# Fitting a Nanobody to a Greasy, Acid-Dotted Helical Surface

Let me start with the chemical problem. Our target is the viral A-type inclusion protein from Cytophagia, and the sequence here may be only one domain of it. The site lies almost entirely on helices. Much of it is greasy: methionines, a phenylalanine, a tryptophan, a proline. Around that grease sit acidic side chains, with a few polar groups between them. A binder therefore has two jobs at once. It must cover the hydrophobic surface snugly, and it must place its charges and hydrogen-bonding groups where the acids will tolerate them.

Target sequence: MKKIVFCLVISALWACGEDRSGVEKLEKEVFAIHDEVMPQSGKLLELQEQVSQDIATTDSLFKLKATPALEKRKTDGLALSEALKDADSAMMDWMHDYKADSLKTLKVADAMPYLEAEKVKINTVRDKMLQSMNQAQKFLGSNP

The binder is a nanobody, a single antibody domain.

Starting binder sequence: EVQLVESGGGLVQAGGSLRLSCVASGIIVSTSTLAWYRQPPGNERDWVATIWAGRTLYADSVKGRFTVSRDNAKNTLYLQMNSLEPEDTATYYCWDLYNKIWGQGTLVTVSS

Residues are numbered sequentially along each chain shown, not by an antibody scheme. All structures and binding effects here are computed; none is measured.

In the starting model, the second binding loop, CDR2, does much of the work. The binder's Trp52 covers a broad patch of the target, and its Arg55 forms a salt bridge with the target's Asp35. The third loop, CDR3, adds Leu97, Tyr98 and Lys100. We change this binder step by step, comparing each candidate with the incumbent, the best design so far.

## p.Trp52Phe

Binding is evaluated for p.Trp52Phe, which is predicted to neither help nor hurt it. The incumbent stays. In CDR2, Trp52 packs against the target's Phe31, His34, Trp94, Met95 and Tyr98, and its side chain hydrogen-bonds to the backbone of Met95. Phenylalanine keeps all the packing and gives up the hydrogen bond. The likely reading is that a broad aromatic face matters more here than that one polar contact.

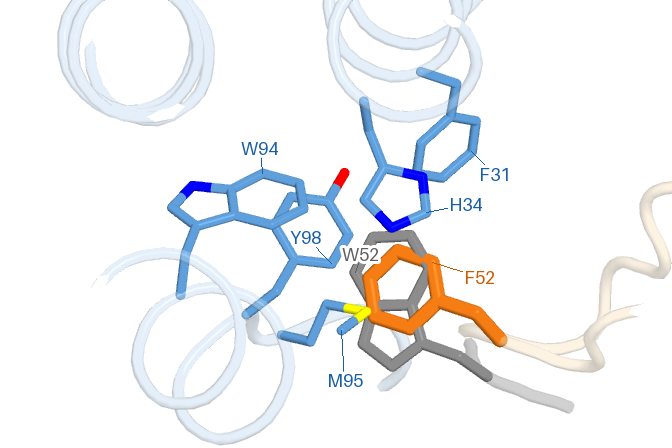
Close-up of p.Trp52Phe, with the old side chain in gray, the new one in orange, and the target's Phe31, His34, Trp94, Met95 and Tyr98 in blue. Dashes in these pictures mark polar contacts in a single prediction; the text counts only contacts that most of the models share.

## p.Leu57Tyr

With p.Leu57Tyr, the binder likely ranks alongside the incumbent, which we keep. Leu57, also in CDR2, rests against the target's Asp35. Tyrosine reaches more: it touches His34, Asp35 and Met38, and adds a hydrogen bond to Asp35. That suits a mixed polar and greasy corner, yet the extra contacts bring no predicted gain, and the contacts alone don't tell us why.

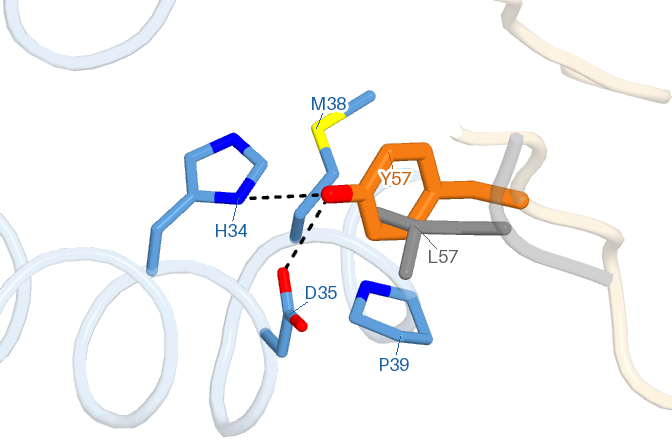
Close-up of p.Leu57Tyr beside the target's His34, Asp35, Met38 and Pro39.

## p.Arg55Ala and p.Tyr98Glu

Change: p.Arg55Ala with p.Tyr98Glu. Effect on the binder's hold on the target: much looser, by prediction. The incumbent stays. Before the change, Arg55 in CDR2 packs on the target's Phe31 and pairs with Asp35, while Tyr98 in CDR3 packs on His96. Afterwards the model can't place either new side chain reliably. Alanine is too short and uncharged to replace arginine's salt bridge, which probably contributes, but the two mutations arrive together and can't be separated.

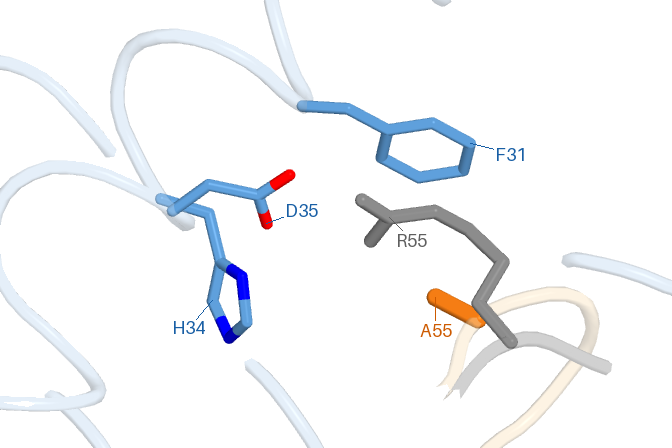
Close-up of p.Arg55Ala, with the variant laid onto the earlier design's pose, near the target's Phe31, His34 and Asp35.

## p.Tyr98Arg

Binding is evaluated for p.Tyr98Arg, which is expected to leave it about where it was. The incumbent holds its place. The binder's Tyr98 packs on the target's His96; arginine gives that up for a salt bridge with the target's Asp93. One plausible account is a fair trade, an aromatic contact for a charge pair that suits this acidic edge.

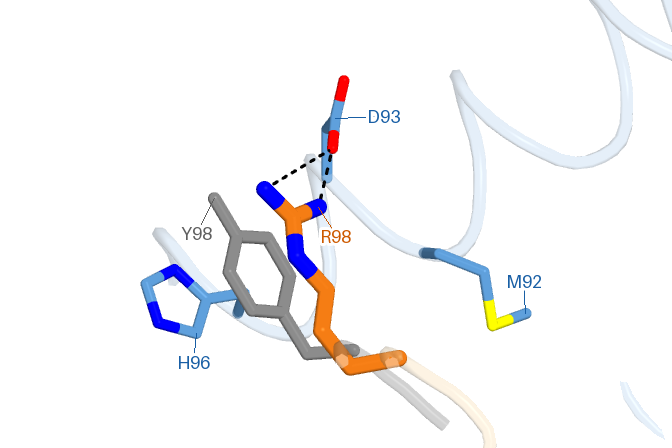
Close-up of p.Tyr98Arg near the target's Met92, Asp93 and His96.

## p.Leu57Glu and p.Leu97Ile

With p.Leu57Glu and p.Leu97Ile, the binder likely ranks below the incumbent, which we keep. At position 57, leucine's packing on the target's Asp35 gives way to a glutamate that hydrogen-bonds to His34 but sits close to Asp35. In CDR3, Ile97 still packs on the target's Met95 and adds Met92. New contacts appear in the framework too, while Thr50 loses its contact with Met38. Like charges repel, so the glutamate is a reasonable suspect, though the pair doesn't isolate it.

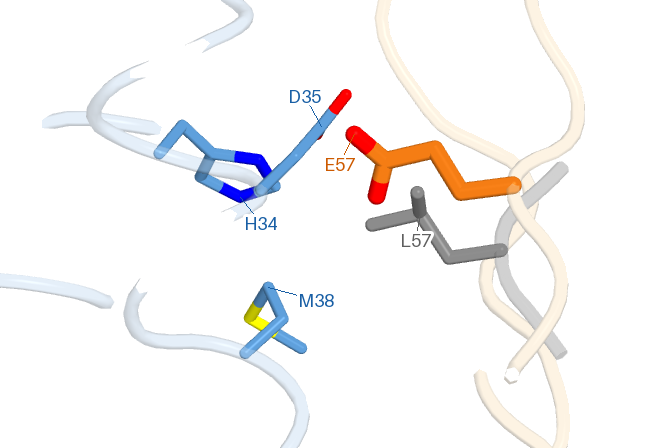
Close-up of p.Leu57Glu near the target's His34, Asp35 and Met38.

## p.Arg55Leu and p.Leu57Glu

Change: p.Arg55Leu with p.Leu57Glu. Effect on the binder's hold on the target: far looser, as modelled. The incumbent remains. Leu55 packs on the target's Phe31, Tyr98 and Ala100, which is more greasy contact than arginine had, but the salt bridge to Asp35 is gone. Glu57 again hydrogen-bonds to His34 and again crowds Asp35. Together the mutations remove a positive charge beside an acid and add a negative one, a likely cause of the large loss. How the blame divides is unknown.

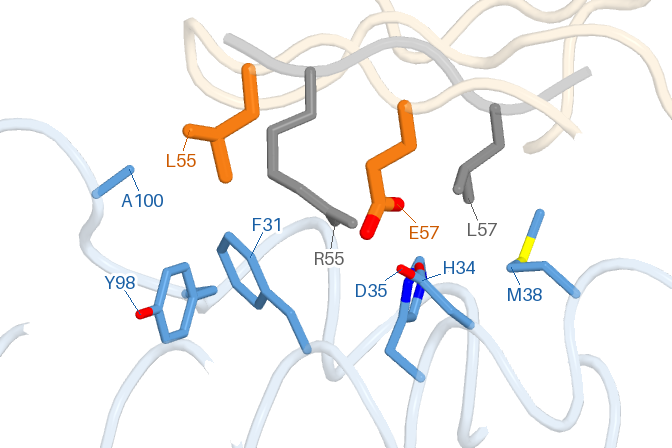
Close-up of p.Leu57Glu and p.Arg55Leu near the target's Phe31, His34, Asp35, Met38, Tyr98 and Ala100.

## p.Tyr98Phe and p.Lys100Gly

Binding is evaluated for p.Tyr98Phe with p.Lys100Gly, which together are predicted to make little difference. The incumbent stays. Both positions are in CDR3. Phe98 keeps the contact with the target's His96 and adds Met95, while Gly100 has no side chain to replace the lysine's packing on Met92. A small gain may be offsetting a small loss, but the pair can't show that.

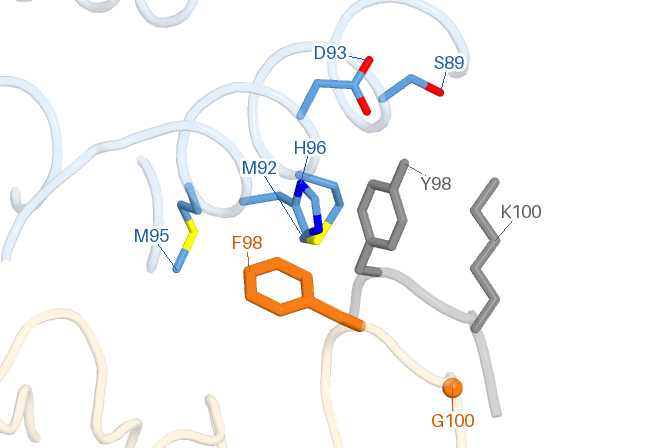
Close-up of p.Tyr98Phe and p.Lys100Gly near the target's Ser89, Met92, Asp93, Met95 and His96.

## p.Trp52Leu and p.Arg55Met

With p.Trp52Leu and p.Arg55Met, the binder likely ranks far below the incumbent, so we carry neither forward. Of the five target residues that Trp52 packs against, Leu52 keeps only Met95. Met55 still touches Phe31 but can't form a salt bridge with Asp35. The whole pose shifts, and a few new contacts elsewhere don't make up for it. Losing a broad aromatic and a positive charge together probably leaves this loop poorly anchored, though we can't say which loss weighs more.

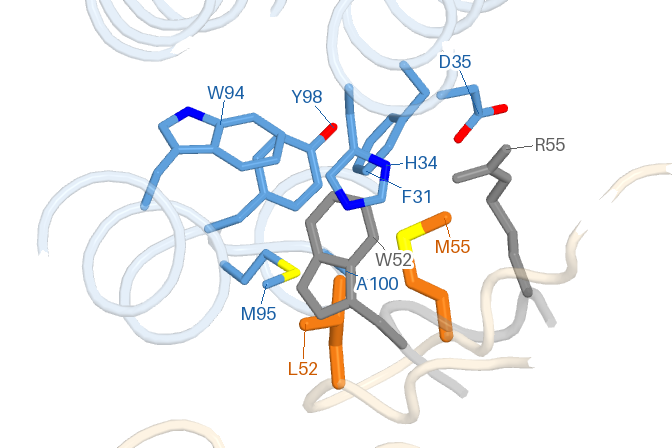
Close-up of p.Trp52Leu and p.Arg55Met near the target's Phe31, His34, Asp35, Trp94, Met95, Tyr98 and Ala100.

## p.Leu97Glu and p.Tyr98Phe

Change: p.Leu97Glu with p.Tyr98Phe. Effect on the binder's hold on the target: tighter, by prediction. This candidate becomes the incumbent, and both mutations carry forward. Leu97 had packed only on the target's Met95. Glu97 lies against Met38 and Met92 and hydrogen-bonds to Ser41, while Phe98 packs on Met92, Met95 and His96. The likely benefit is a polar partner for the serine plus an aromatic ring among the methionines. No candidate tests p.Leu97Glu alone, so the credit stays shared.

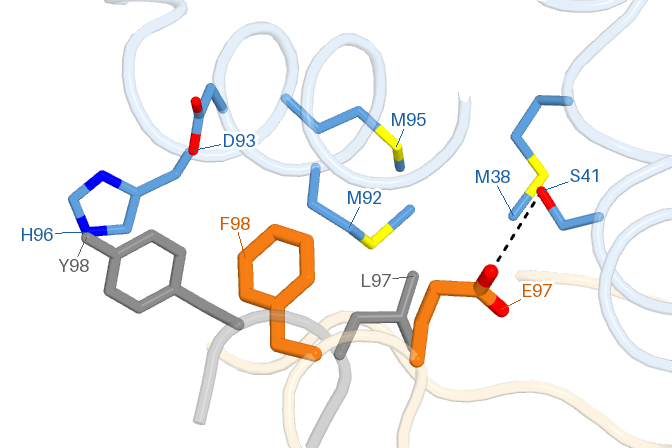
Close-up of p.Leu97Glu and p.Tyr98Phe near the target's Met38, Ser41, Met92, Asp93, Met95 and His96.

## p.Leu57Tyr, on the new incumbent

Binding is evaluated again for p.Leu57Tyr, which is now predicted to hurt it badly. The incumbent stays. Leu57 currently packs on the target's Asp35 and Pro39. Tyr57 contacts His34, Asp35 and Met38 and hydrogen-bonds to the first two, so its own contacts look good. Elsewhere, though, Glu97 loses its hydrogen bond to Ser41, Tyr37 loses one to the backbone of Gly42, and Trp95 leaves Leu45. The bulkier tyrosine seems to fit poorly alongside the new CDR3 contacts, which the starting design didn't have to protect.

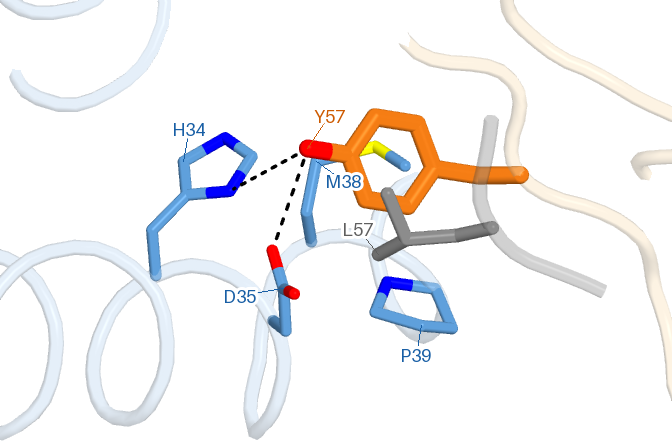
Close-up of p.Leu57Tyr on the new incumbent, near the target's His34, Asp35, Met38 and Pro39.

## p.Thr31Asp and p.Leu57Tyr

With p.Thr31Asp and p.Leu57Tyr, the binder likely ranks far below the incumbent, which we keep. Position 31, in CDR1, has no steady contact with the target before or after. Tyr57 again gains local contacts, and again the Glu97 hydrogen bond to Ser41 and the Trp95 contact with Leu45 disappear. Since p.Leu57Tyr alone already brings a large predicted loss, it may explain most of this one; the aspartate's share is unclear.

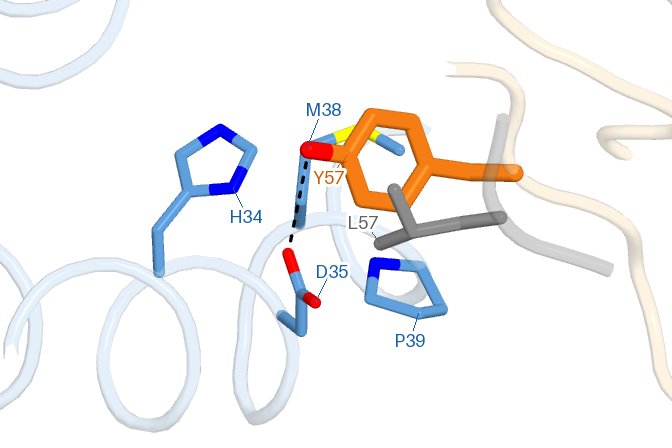
Close-up of p.Leu57Tyr near the target's His34, Asp35, Met38 and Pro39.

## p.Trp52Val

Change: p.Trp52Val. Effect on the binder's hold on the target: much looser, as computed. The incumbent stays. Tryptophan's wide contact with the target's Phe31, His34, Trp94, Met95 and Tyr98 has no dependable replacement, because the model doesn't settle on a position for Val52. Valine is greasy but small and not aromatic, so it probably can't cover this patch.

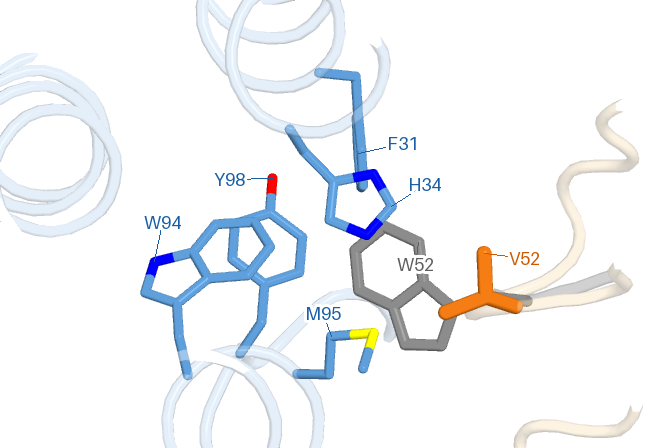
Close-up of p.Trp52Val near the target's Phe31, His34, Trp94, Met95 and Tyr98.

## p.Phe98Leu

Binding is evaluated for p.Phe98Leu, which is predicted to hurt it. We keep the incumbent. Phe98 packs on the target's Met92, Met95 and His96; Leu98 only grazes His96, and the neighboring Glu97 loses its hydrogen bond to Ser41. Being greasy doesn't seem to be enough here: the flat aromatic ring likely covers the surface better.

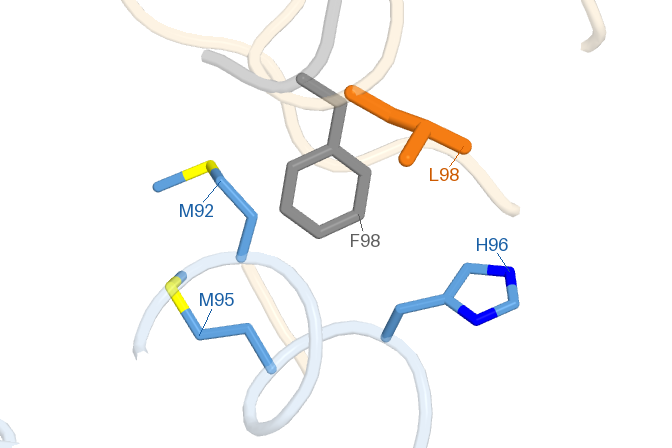
Close-up of p.Phe98Leu near the target's Met92, Met95 and His96.

## p.Arg55Phe and p.Phe98Tyr

With p.Arg55Phe and p.Phe98Tyr, the binder likely ranks far below the incumbent, which remains. Phe55 packs on the target's Phe31, Tyr98 and Ala100 but loses the salt bridge to Asp35. Tyr98 of the binder keeps only Met92 of the three residues that Phe98 touched. The missing charge pair is a likely contributor, but the two changes are not tested apart.

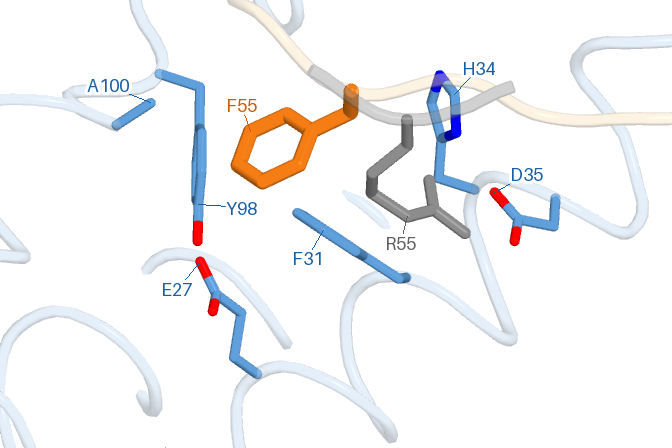
Close-up of p.Arg55Phe near the target's Glu27, Phe31, His34, Asp35, Tyr98 and Ala100.

## p.Trp52Tyr and p.Phe98Trp

Change: p.Trp52Tyr with p.Phe98Trp. Effect on the binder's hold on the target: far looser, by prediction. The incumbent stays. Both replacements are aromatic, yet the model finds no dependable placement for either, so the packing of both original side chains can't be counted on. Size and polarity may matter as well as aromaticity, but the contacts don't reveal which swap does the harm.

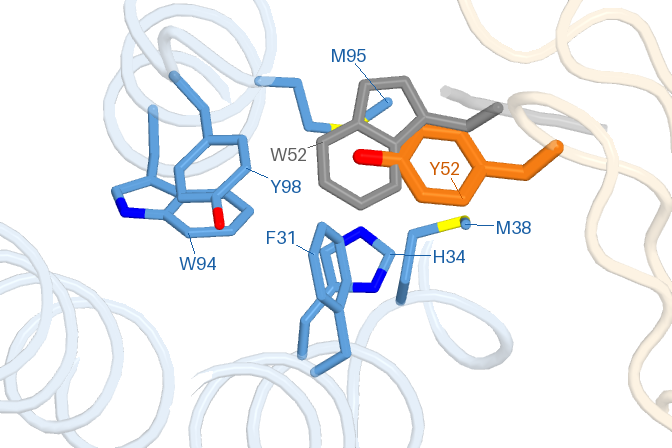
Close-up of p.Trp52Tyr near the target's Phe31, His34, Met38, Trp94, Met95 and Tyr98.

## p.Ala53Leu

Binding is evaluated for p.Ala53Leu, which is predicted to help it. This candidate becomes the incumbent. Ala53, in CDR2, makes only a glancing contact with the target's Ala100. Leu53 packs on Phe31, Tyr98 and Ala100. Trp52 loses its hydrogen bond to the backbone of Met95 but keeps its packing. A larger greasy side chain on a greasy patch is the probable source of the gain.

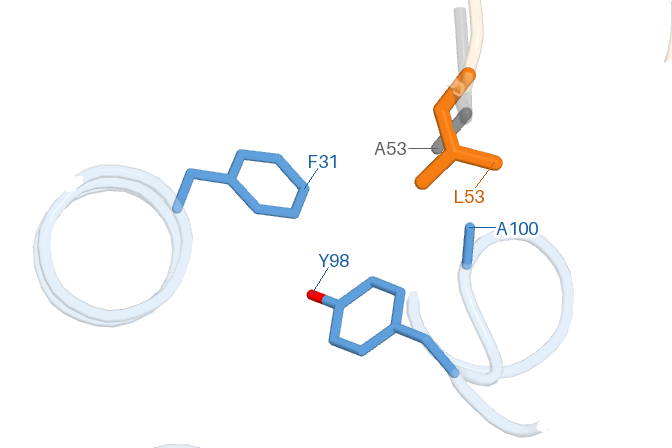
Close-up of p.Ala53Leu near the target's Phe31, Tyr98 and Ala100.

## The final design

That last candidate is the overall best, predicted to bind far better than the starting design. It carries p.Ala53Leu, p.Leu97Glu and p.Tyr98Phe.

Final binder sequence: EVQLVESGGGLVQAGGSLRLSCVASGIIVSTSTLAWYRQPPGNERDWVATIWLGRTLYADSVKGRFTVSRDNAKNTLYLQMNSLEPEDTATYYCWDEFNKIWGQGTLVTVSS

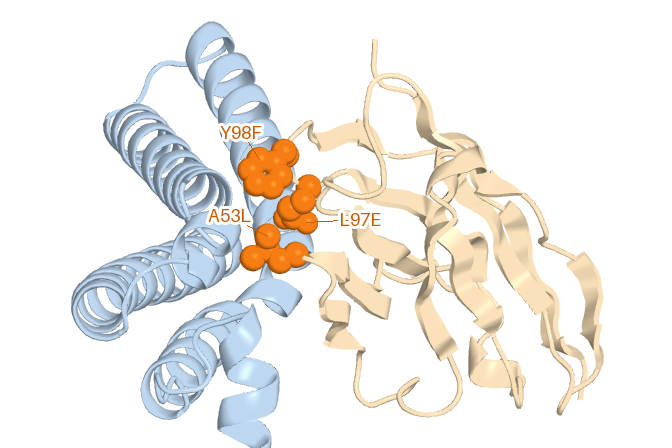
The whole final complex, with the target in pale blue, the binder in pale orange, and the side chains that differ from the start as orange spheres.

## What this target wants from a binder

The predictions favor a large aromatic at binder position 52, spread over the target's Phe31, His34, Trp94, Met95 and Tyr98. Phenylalanine matches tryptophan in the starting design, valine fails alone, and leucine and tyrosine fail only in combinations. The hydrogen bond to Met95 looks dispensable. Next door, leucine at 53 adds useful greasy cover.

At 55, the predictions favor keeping arginine, which faces Asp35. Every uncharged replacement does far worse, though always alongside another mutation. At 57, leucine is the safer choice: tyrosine is tolerated at the start but costly once Glu97 and Phe98 are in place, and glutamate, close to Asp35, appears only in losing pairs.

In CDR3, Glu97 with Phe98 is the favored pairing, one reaching Ser41 and the other covering Met92, Met95 and His96. Leucine at 98 is too little. Lys100 pairs with Asp88 in the final model, but its value is never tested alone.

So cover the grease with broad side chains, meet the acids with positive charge, and be wary of negative charge beside Asp35. Glu97 shows that an acid can still fit where it finds a polar partner. And retest old mutations in new backgrounds, because a harmless change can become a costly one.